The target is a helix-turn-helix transcriptional regulator from Eubacteriales.

Target sequence: MSGDKNCIAENIRAIITKTGVKQKTITERSGFSENDFSNLLNGRKLIRSEYIVPIANALGVTPNDLFAVGDNEKSRQGSGQRV

Starting nanobody, numbered sequentially like the target: QVQLVESGGGLVQPGGSLRLSCAASGSDFSTIAMGWYRQAPGKQRELVAHISTLDRADYADSVKGRFTISRDNAKNTVYLQMNSLKPEDTAVYYCNEFPYGGYYYGSRGYGERKSWGQGTQVTVSS

The two are predicted to dock like this:
């Protein structure tokens, strides 16, 4: 695990705030219990690599959006490039 | 489950333009990534474009620069603006959820096709 596990949780929170998706909806889509998902976000439970795809899919974003440095607003002016 | 109705297809000449619409029902549209797909006769359905919940779009190479996907969450609608149409763009066009996890990791995840709408026919012919 890189030193960016807090970064992933912060990115998840930012996406939740931006889209308005409810935690219950995320847990229904991803298969996490609400308690486990809450613990992932507050750092009590480590975000493992196998959690990335379920979480990204539940949020309707790419896996790269969960790893983004500096938040999710960069590249709004550009085309829909993947990187 | 989101129900989807495609419209806006028609017959156009090469070089023409069309704007497709996909009306979605359901309260969670703004939290779902969406895609446009097409199926030509005798071919498998293929992804044309997708748009994330963060309004980030991506396109198949064959349509890049000619097609633009957009969404309007207030209207629960996804659009596909198709410019510079070519005969090879002739197909039935469908919208559906786009399961980013399945797409990027080679397996279908949440949002994988549950039901397809009727689609909208686009025919590009002189």
């Amino acid at each position: 695990m890189s030193g960016d596990k807090n970064c992933i949780a912060e990115n998840i929170r930012a996406i939740i705030t931006k889209t308005g998706v409810k935690q219950k909806t995320i847990t229904e889509r991803s298969g996490f219990s609400e308690n486990d998902f809450s613990n992932l976000l507050n750092g009590r439970k480590l975000i493992r690599s196998e959690y990335i795809v379920p979480i990204a899919n539940a949020l309707g974003v790419t896996p790269n959006d969960l790893f983004a440095v500096g938040d999710n607003e960069k590249s709004r002016q550009g085309s829909g490039q993947r990187v | 489950q989101v129900q989807l109705v495609e419209s806006g297809g028609g017959l156009v000449q090469p070089g023409g333009s069309l704007r497709l619409s996909c009306a979605a029902s359901g309260s969670d549209f703004s939290t779902i990534a969406m895609g446009w797909y097409r199926q030509a006769p005798g071919k498998q359905r293929e992804l044309v474009a997708h748009i994330s919940t963060l309004d980030r779009a991506d396109y198949a190479d064959s349509v890049k620069g000619r097609f633009t996907i957009s969404r309007d969450n207030a209207k629960n609608t996804v659009y596909l603006q198709m410019n510079s149409l070519k005969p090879e763009d002739t197909a039935v066009y469908y919208c559906n959820e786009f399961p980013y996890g399945g797409y990027y990791y080679g397996s279908r995840g949440y949002g994988e096709r549950k039901s397809w709408g009727q689609g909208t026919q686009v025919t590009v012919s002189s």

All structures and effects on binding here are a prediction model's plausible guesses, not measurements.

The first design puts valine in place of the binder's Thr53 and phenylalanine in place of Tyr110. Thr53, in CDR2, hydrogen-bonds to the backbone of target Leu59 and Gly60, while Tyr110, in CDR3, lies against target Arg29 and Asn57 and hydrogen-bonds to the arginine. The pair is predicted to be neutral, so the starting nanobody remains the reference that designs are built on and compared with. Val53 keeps a backbone-to-backbone bond with Gly60 and packs on target Thr19, while Phe110 loses contact. Neither hydroxyl seems essential.

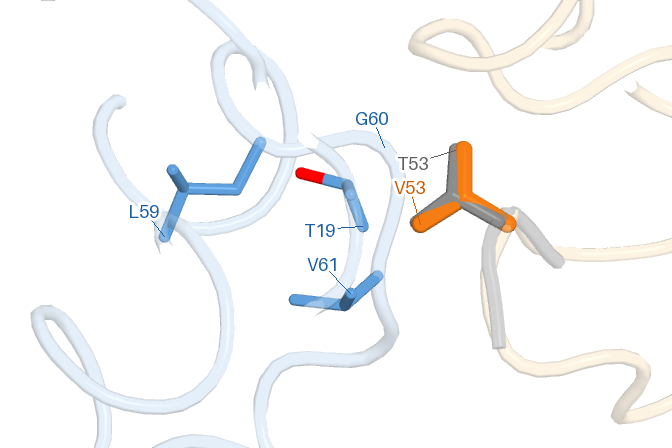
Valine in place of Thr53 near target Thr19, Leu59 and Gly60, with the old side chain gray, the new one orange and target residues blue. Dashes in these pictures mark polar contacts in a single prediction; the description keeps to bonds found in a majority of the models.

Next come serine in place of Leu54 and glutamine in place of Ala57, both in CDR2. Leu54 nestles among target Ile15, Lys18, Val61 and Asp65, whereas Ala57 makes no lasting contact. Computed binding goes down sharply, and the complex cannot be placed with confidence. A small polar serine probably leaves that largely hydrophobic patch uncovered, though Gln57 may share the blame.

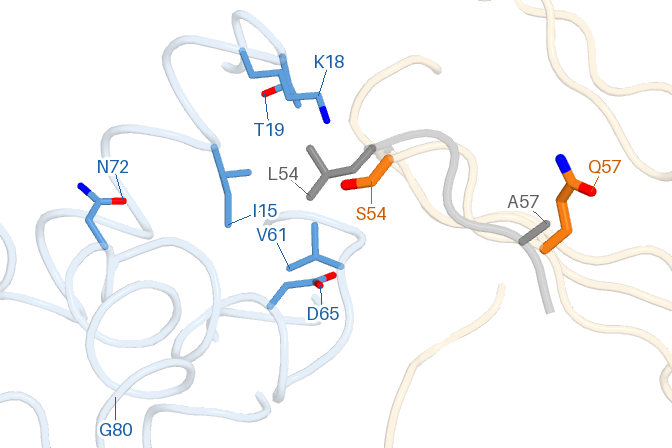
Serine in place of Leu54 and glutamine in place of Ala57, with target Ile15, Lys18, Val61 and Asp65.

Serine in place of Tyr105 removes a CDR3 ring that has no steady hold on the target. The mutation is predicted to be tolerated but is not kept. Ser105 is equally detached, and its neighbor Tyr104 now touches target Pro54.

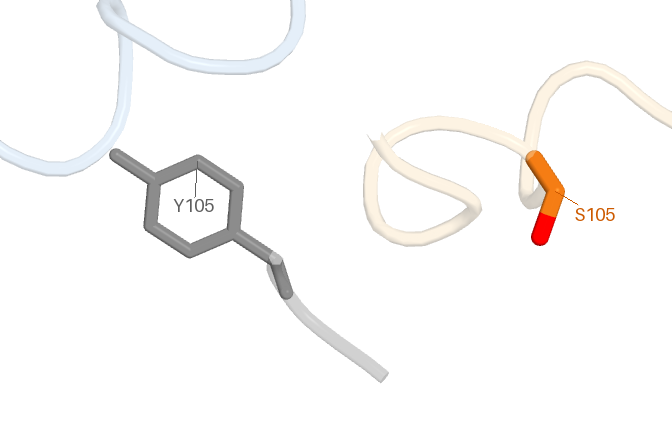
Serine in place of Tyr105, with the old binder laid onto the new pose.

Another design has glutamate in place of Asp28, a CDR1 residue that grazes target Arg29, and leucine in place of Arg56, which forms a salt bridge from CDR2 to target Asp65. It is a far poorer predicted binder, with no reliable pose. Glutamate preserves the charge at 28, so the likelier cause is that leucine offers Asp65 no polar partner.

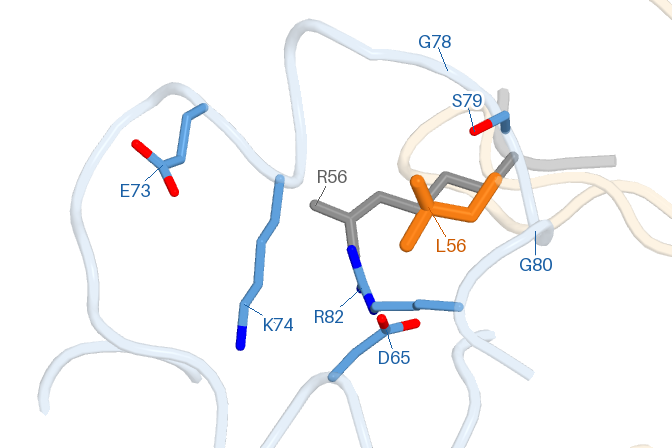
Leucine in place of Arg56, with target Asp65 and residues including Glu73 and Lys74.

Glutamine in place of Leu54, the residue covering target Ile15 and Val61, is paired with serine in place of Tyr104, which has no stable contact. Predicted affinity is lower, and the binding mode becomes uncertain. Glutamine is nearer to leucine in size than serine is, but its amide presumably suits the greasy patch poorly. Ser104's share is unknown.

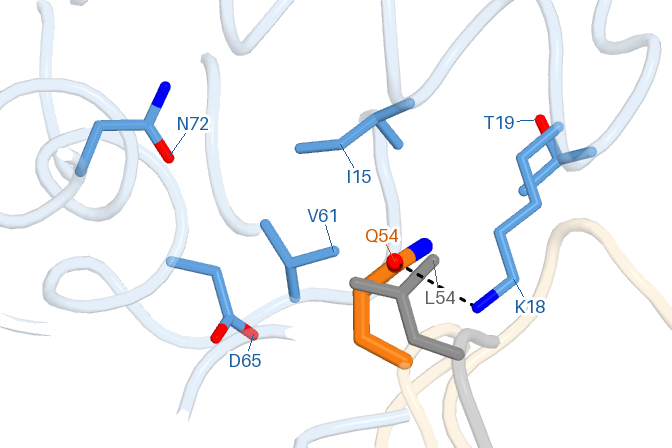
Glutamine in place of Leu54, with target Ile15, Lys18, Val61 and Asp65.

In CDR3, glycine goes in place of Tyr100 and asparagine in place of Tyr103. Tyr100 rests on target Gly60, Val61 and Thr62, and its backbone hydrogen-bonds to target Asn57; Tyr103 has no regular partner. Computed binding is about unchanged, and the reference stays. The pose shifts and neither new residue holds the target, suggesting that Tyr100 contributes less than its contacts imply.

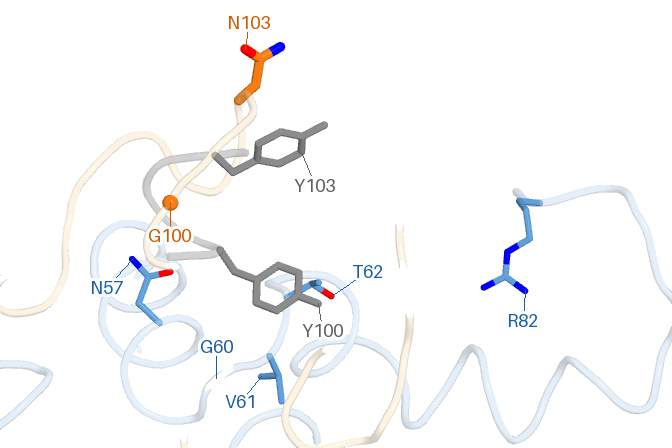
Glycine in place of Tyr100 and asparagine in place of Tyr103, with target Asn57, Gly60, Val61 and Thr62.

Isoleucine in place of Thr53, beside target Leu59 and Gly60, comes together with leucine in place of Arg56, the partner of target Asp65. The combination is predicted to be severely damaging, and no trustworthy complex emerges. Both designs carrying Leu56 fare badly, which points toward the lost salt bridge, although isoleucine could also crowd position 53.

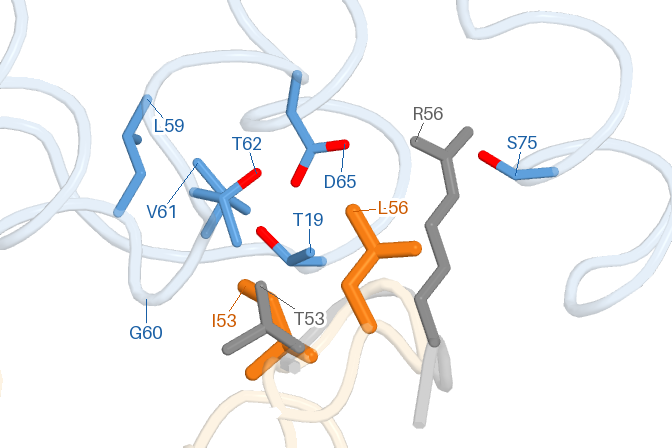
Isoleucine in place of Thr53 and leucine in place of Arg56, with target Leu59, Gly60 and Asp65.

The following design has arginine in place of both Ser30 in CDR1 and Gly101 in CDR3. Ser30 only brushes target Thr19, and Gly101 skims target Val53 and Asn57. Computed binding goes up, and this becomes the reference. Arg30 hydrogen-bonds to the backbone of target Lys18 and Thr19, at a helix end where exposed carbonyls welcome a positive side chain. Arg101 finds no steady partner. The pose also shifts, bringing the binder's Pro99 onto Asn57 and drawing Tyr100 away, so the gain cannot be assigned to one mutation.

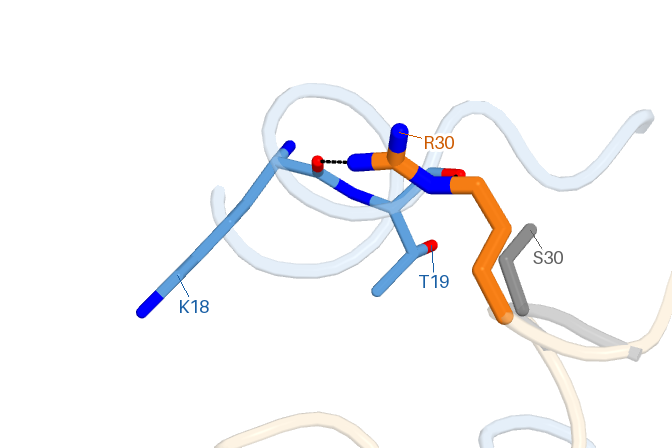
Arginine in place of Ser30, with target Lys18 and Thr19.

Phenylalanine in place of Leu54 alters only the residue now packed against target Lys18, Val61 and Asp65. Predicted affinity is much lower, with no convincing pose. Being hydrophobic is apparently not enough, as a broad, rigid ring probably cannot fit where leucine does.

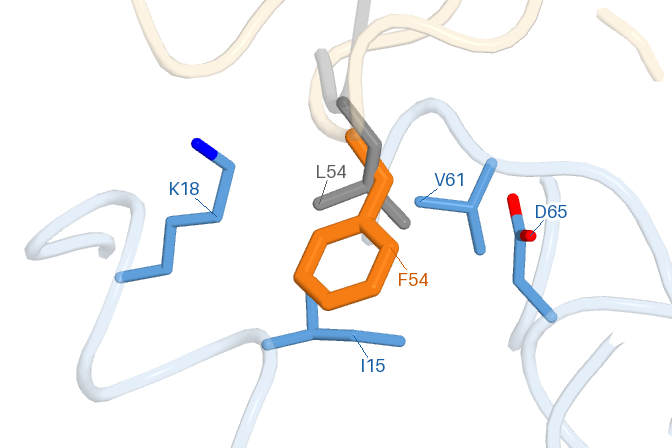
Phenylalanine in place of Leu54, with target Ile15, Lys18, Val61 and Asp65.

Then come glutamine in place of Tyr100 and asparagine in place of Lys114, CDR3 residues that both lack steady contact in this reference. The design is a better predicted binder and takes over as the reference. Neither new side chain engages the target, so their contacts do not explain the result. The gain may be indirect: in a shifted pose, binder Tyr104 packs on target Ser30, while Tyr105 makes a backbone bond to that serine and leans on target Phe32.

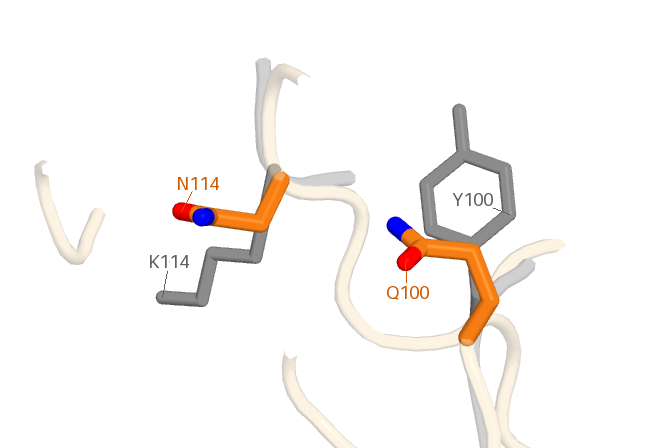
Glutamine in place of Tyr100 and asparagine in place of Lys114, with no target residue close enough to draw.

Tyrosine in place of Ser52 changes a CDR2 residue lightly touching target Gly60, Val61 and Asp65. This is predicted to be strongly deleterious, leaving the docking unresolved. Serine's light contact probably reflects a tight space, where a large ring would push the loop off the target.

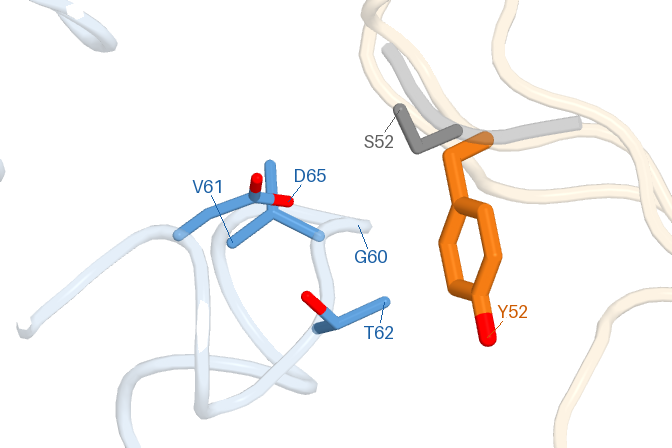
Tyrosine in place of Ser52, with target Gly60, Val61, Thr62 and Asp65.

Valine in place of Leu54 and asparagine in place of Arg56 shorten both CDR2 side chains that meet target Asp65, one by packing and one by a salt bridge. Computed binding goes down. In a shifted pose, Val54 still touches target Ile15, Lys18 and Val61 but misses Asp65, while Asn56 hydrogen-bonds to that aspartate and binder Ser52 packs on Val61. Less hydrophobic bulk, the lost charge or both may account for the drop.

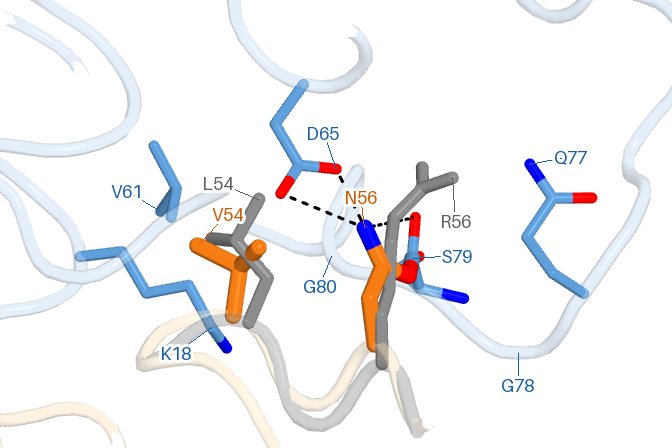
Valine in place of Leu54 and asparagine in place of Arg56, with target Lys18, Val61 and Asp65.

Isoleucine in place of Pro99 changes a CDR3 residue resting on target Asn57. The mutation is predicted to be advantageous and joins the reference. Ile99 keeps that packing, but the pose moves, and binder Gln100 now hydrogen-bonds to Asn57 through both backbone and side chain, and to the backbone of target Val61. Binder Tyr104 and Tyr105 release target Ser30, and Tyr103 leaves target Val53. Removing proline's backbone constraint plausibly lets the loop set its glutamine against the target.

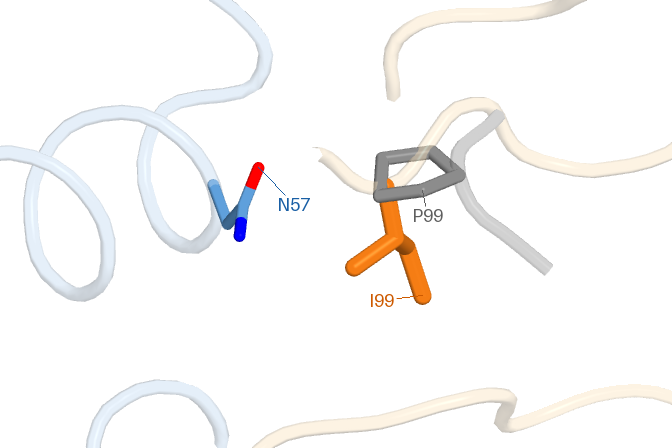
Isoleucine in place of Pro99, with target Asn57.

The next design has tryptophan in place of Ile32, a CDR1 residue just reaching target Arg29 and Gly60, and histidine in place of Tyr103, which has no lasting contact. Predicted affinity is lower. Trp32 merely grazes Arg29, while His103 packs on target Glu50. These contacts do not explain the loss, though the bulky indole might disturb CDR1.

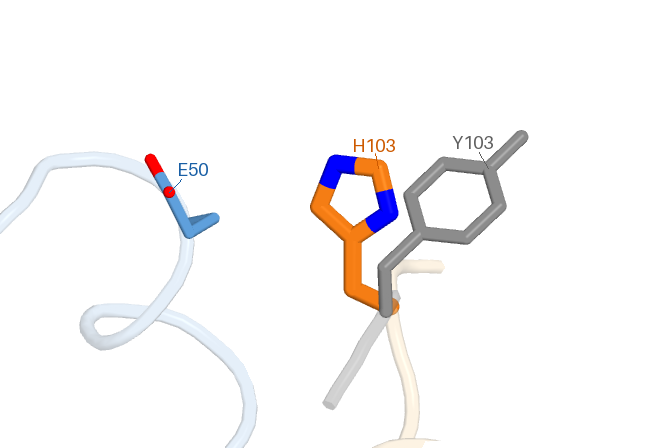
Histidine in place of Tyr103, with target Glu50.

Histidine in place of the unengaged Tyr103 is then tried alone. It is predicted to be neutral, and the reference stands. His103 makes no steady contact here, and its harmlessness suggests that Trp32 caused the previous decline.

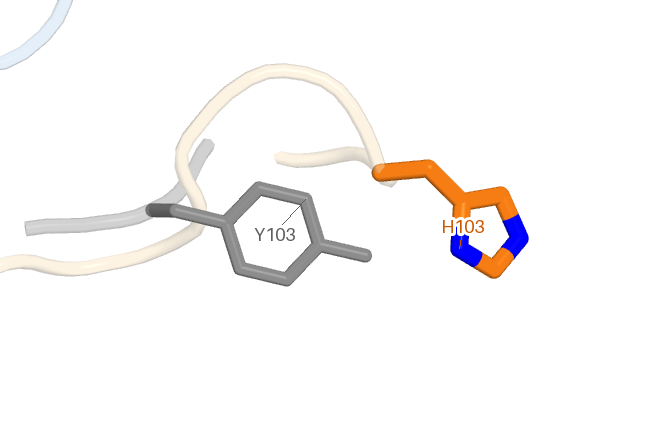
Histidine in place of Tyr103, with the old binder laid onto the new pose.

Histidine in place of Tyr110 shrinks the ring lying against target Arg29 and Asn57. Computed binding holds about level, and the mutation is not adopted. His110 loses those contacts, but binder Arg30, Tyr103 and Tyr105 pick up packing on target Thr19, Glu50 and Gly31 respectively, perhaps compensating.

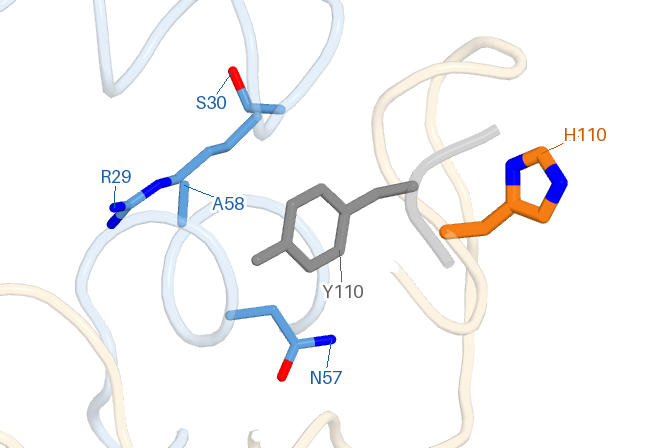
Histidine in place of Tyr110, with target Arg29 and Asn57.

Serine in place of Ala33, which sits on target Gly60 from CDR1, is combined with glutamate in place of Tyr110, the neighbor of target Arg29 and Asn57. Predicted affinity is similar, so the reference is unchanged. Ser33 seems small enough to keep the Gly60 contact. Glu110 only brushes Asn57 and forms no salt bridge with Arg29, despite their opposite charges.

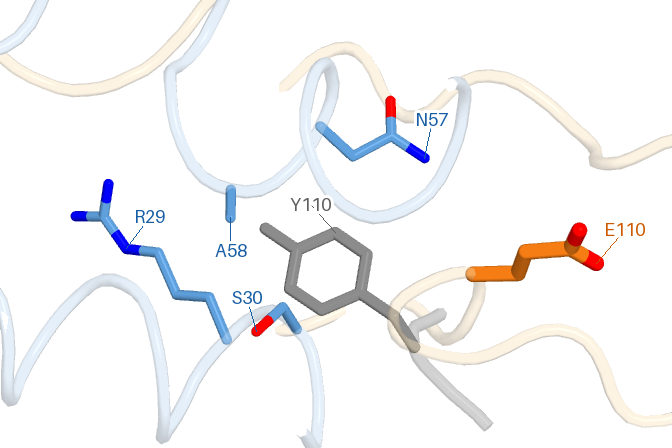
Glutamate in place of Tyr110, with target Arg29 and Asn57.

Methionine in place of Gln100, which hydrogen-bonds to target Asn57 and Val61, accompanies glutamine in place of Tyr110, which packs on target Arg29 and Asn57. The pair is predicted to be tolerated, without displacing the reference. Met100 retains the backbone bond to Asn57 and packs on target Val53, Asn57 and Pro63, apparently trading polar contacts for hydrophobic ones. Gln110 lets go, while binder Tyr105 settles on target Gly31 and Phe32.

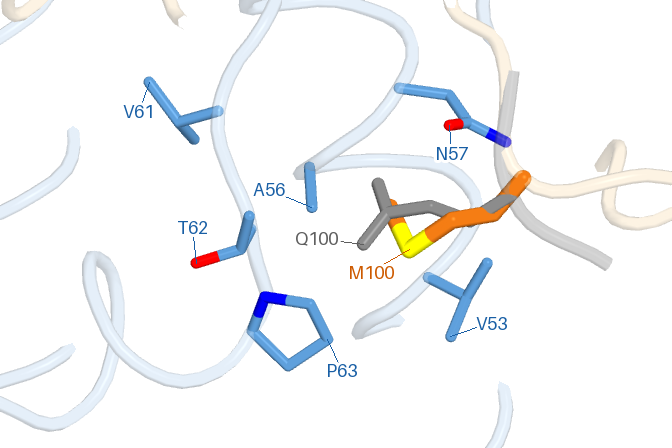
Methionine in place of Gln100, with target Val53, Asn57, Val61 and Pro63.

The best design overall is the reference that gained Ile99, and it also carries Arg30, Gln100, Arg101 and Asn114. It is a far better predicted binder than the starting nanobody, with a moderately confident interface.

Final sequence: QVQLVESGGGLVQPGGSLRLSCAASGSDFRTIAMGWYRQAPGKQRELVAHISTLDRADYADSVKGRFTISRDNAKNTVYLQMNSLKPEDTAVYYCNEFIQRGYYYGSRGYGERNSWGQGTQVTVSS

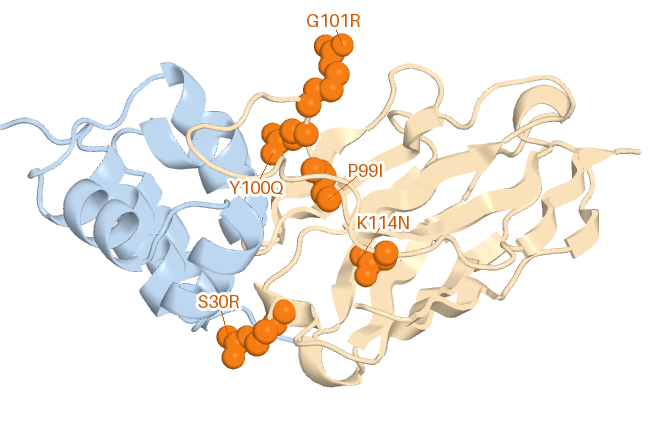
The final complex, with the target pale blue, the binder pale orange and side chains that differ from the start as orange spheres.

Against this target, the predictions favor a closely fitted CDR2: leucine at 54 for the patch around target Ile15 and Val61, arginine at 56 for target Asp65, a small residue at 52, and threonine or valine at 53 to pair with the backbone of target Gly60. In CDR1, the models keep Thr31 hydrogen-bonded to target Arg29 and accept alanine or serine at 33. Arginine at 30 arrives with a predicted gain, although its hydrogen bonds are not steady in the final complex.

In CDR3, the predictions prefer isoleucine to proline at 99, followed by glutamine or methionine against target Asn57, while positions 103, 105 and 110 are forgiving. They disfavor aromatic rings at 52 and 54 and probably tryptophan at 32. Designs with a polar or shorter residue at 54, or an uncharged one at 56, also lose predicted affinity, though each of those changes comes with a second mutation.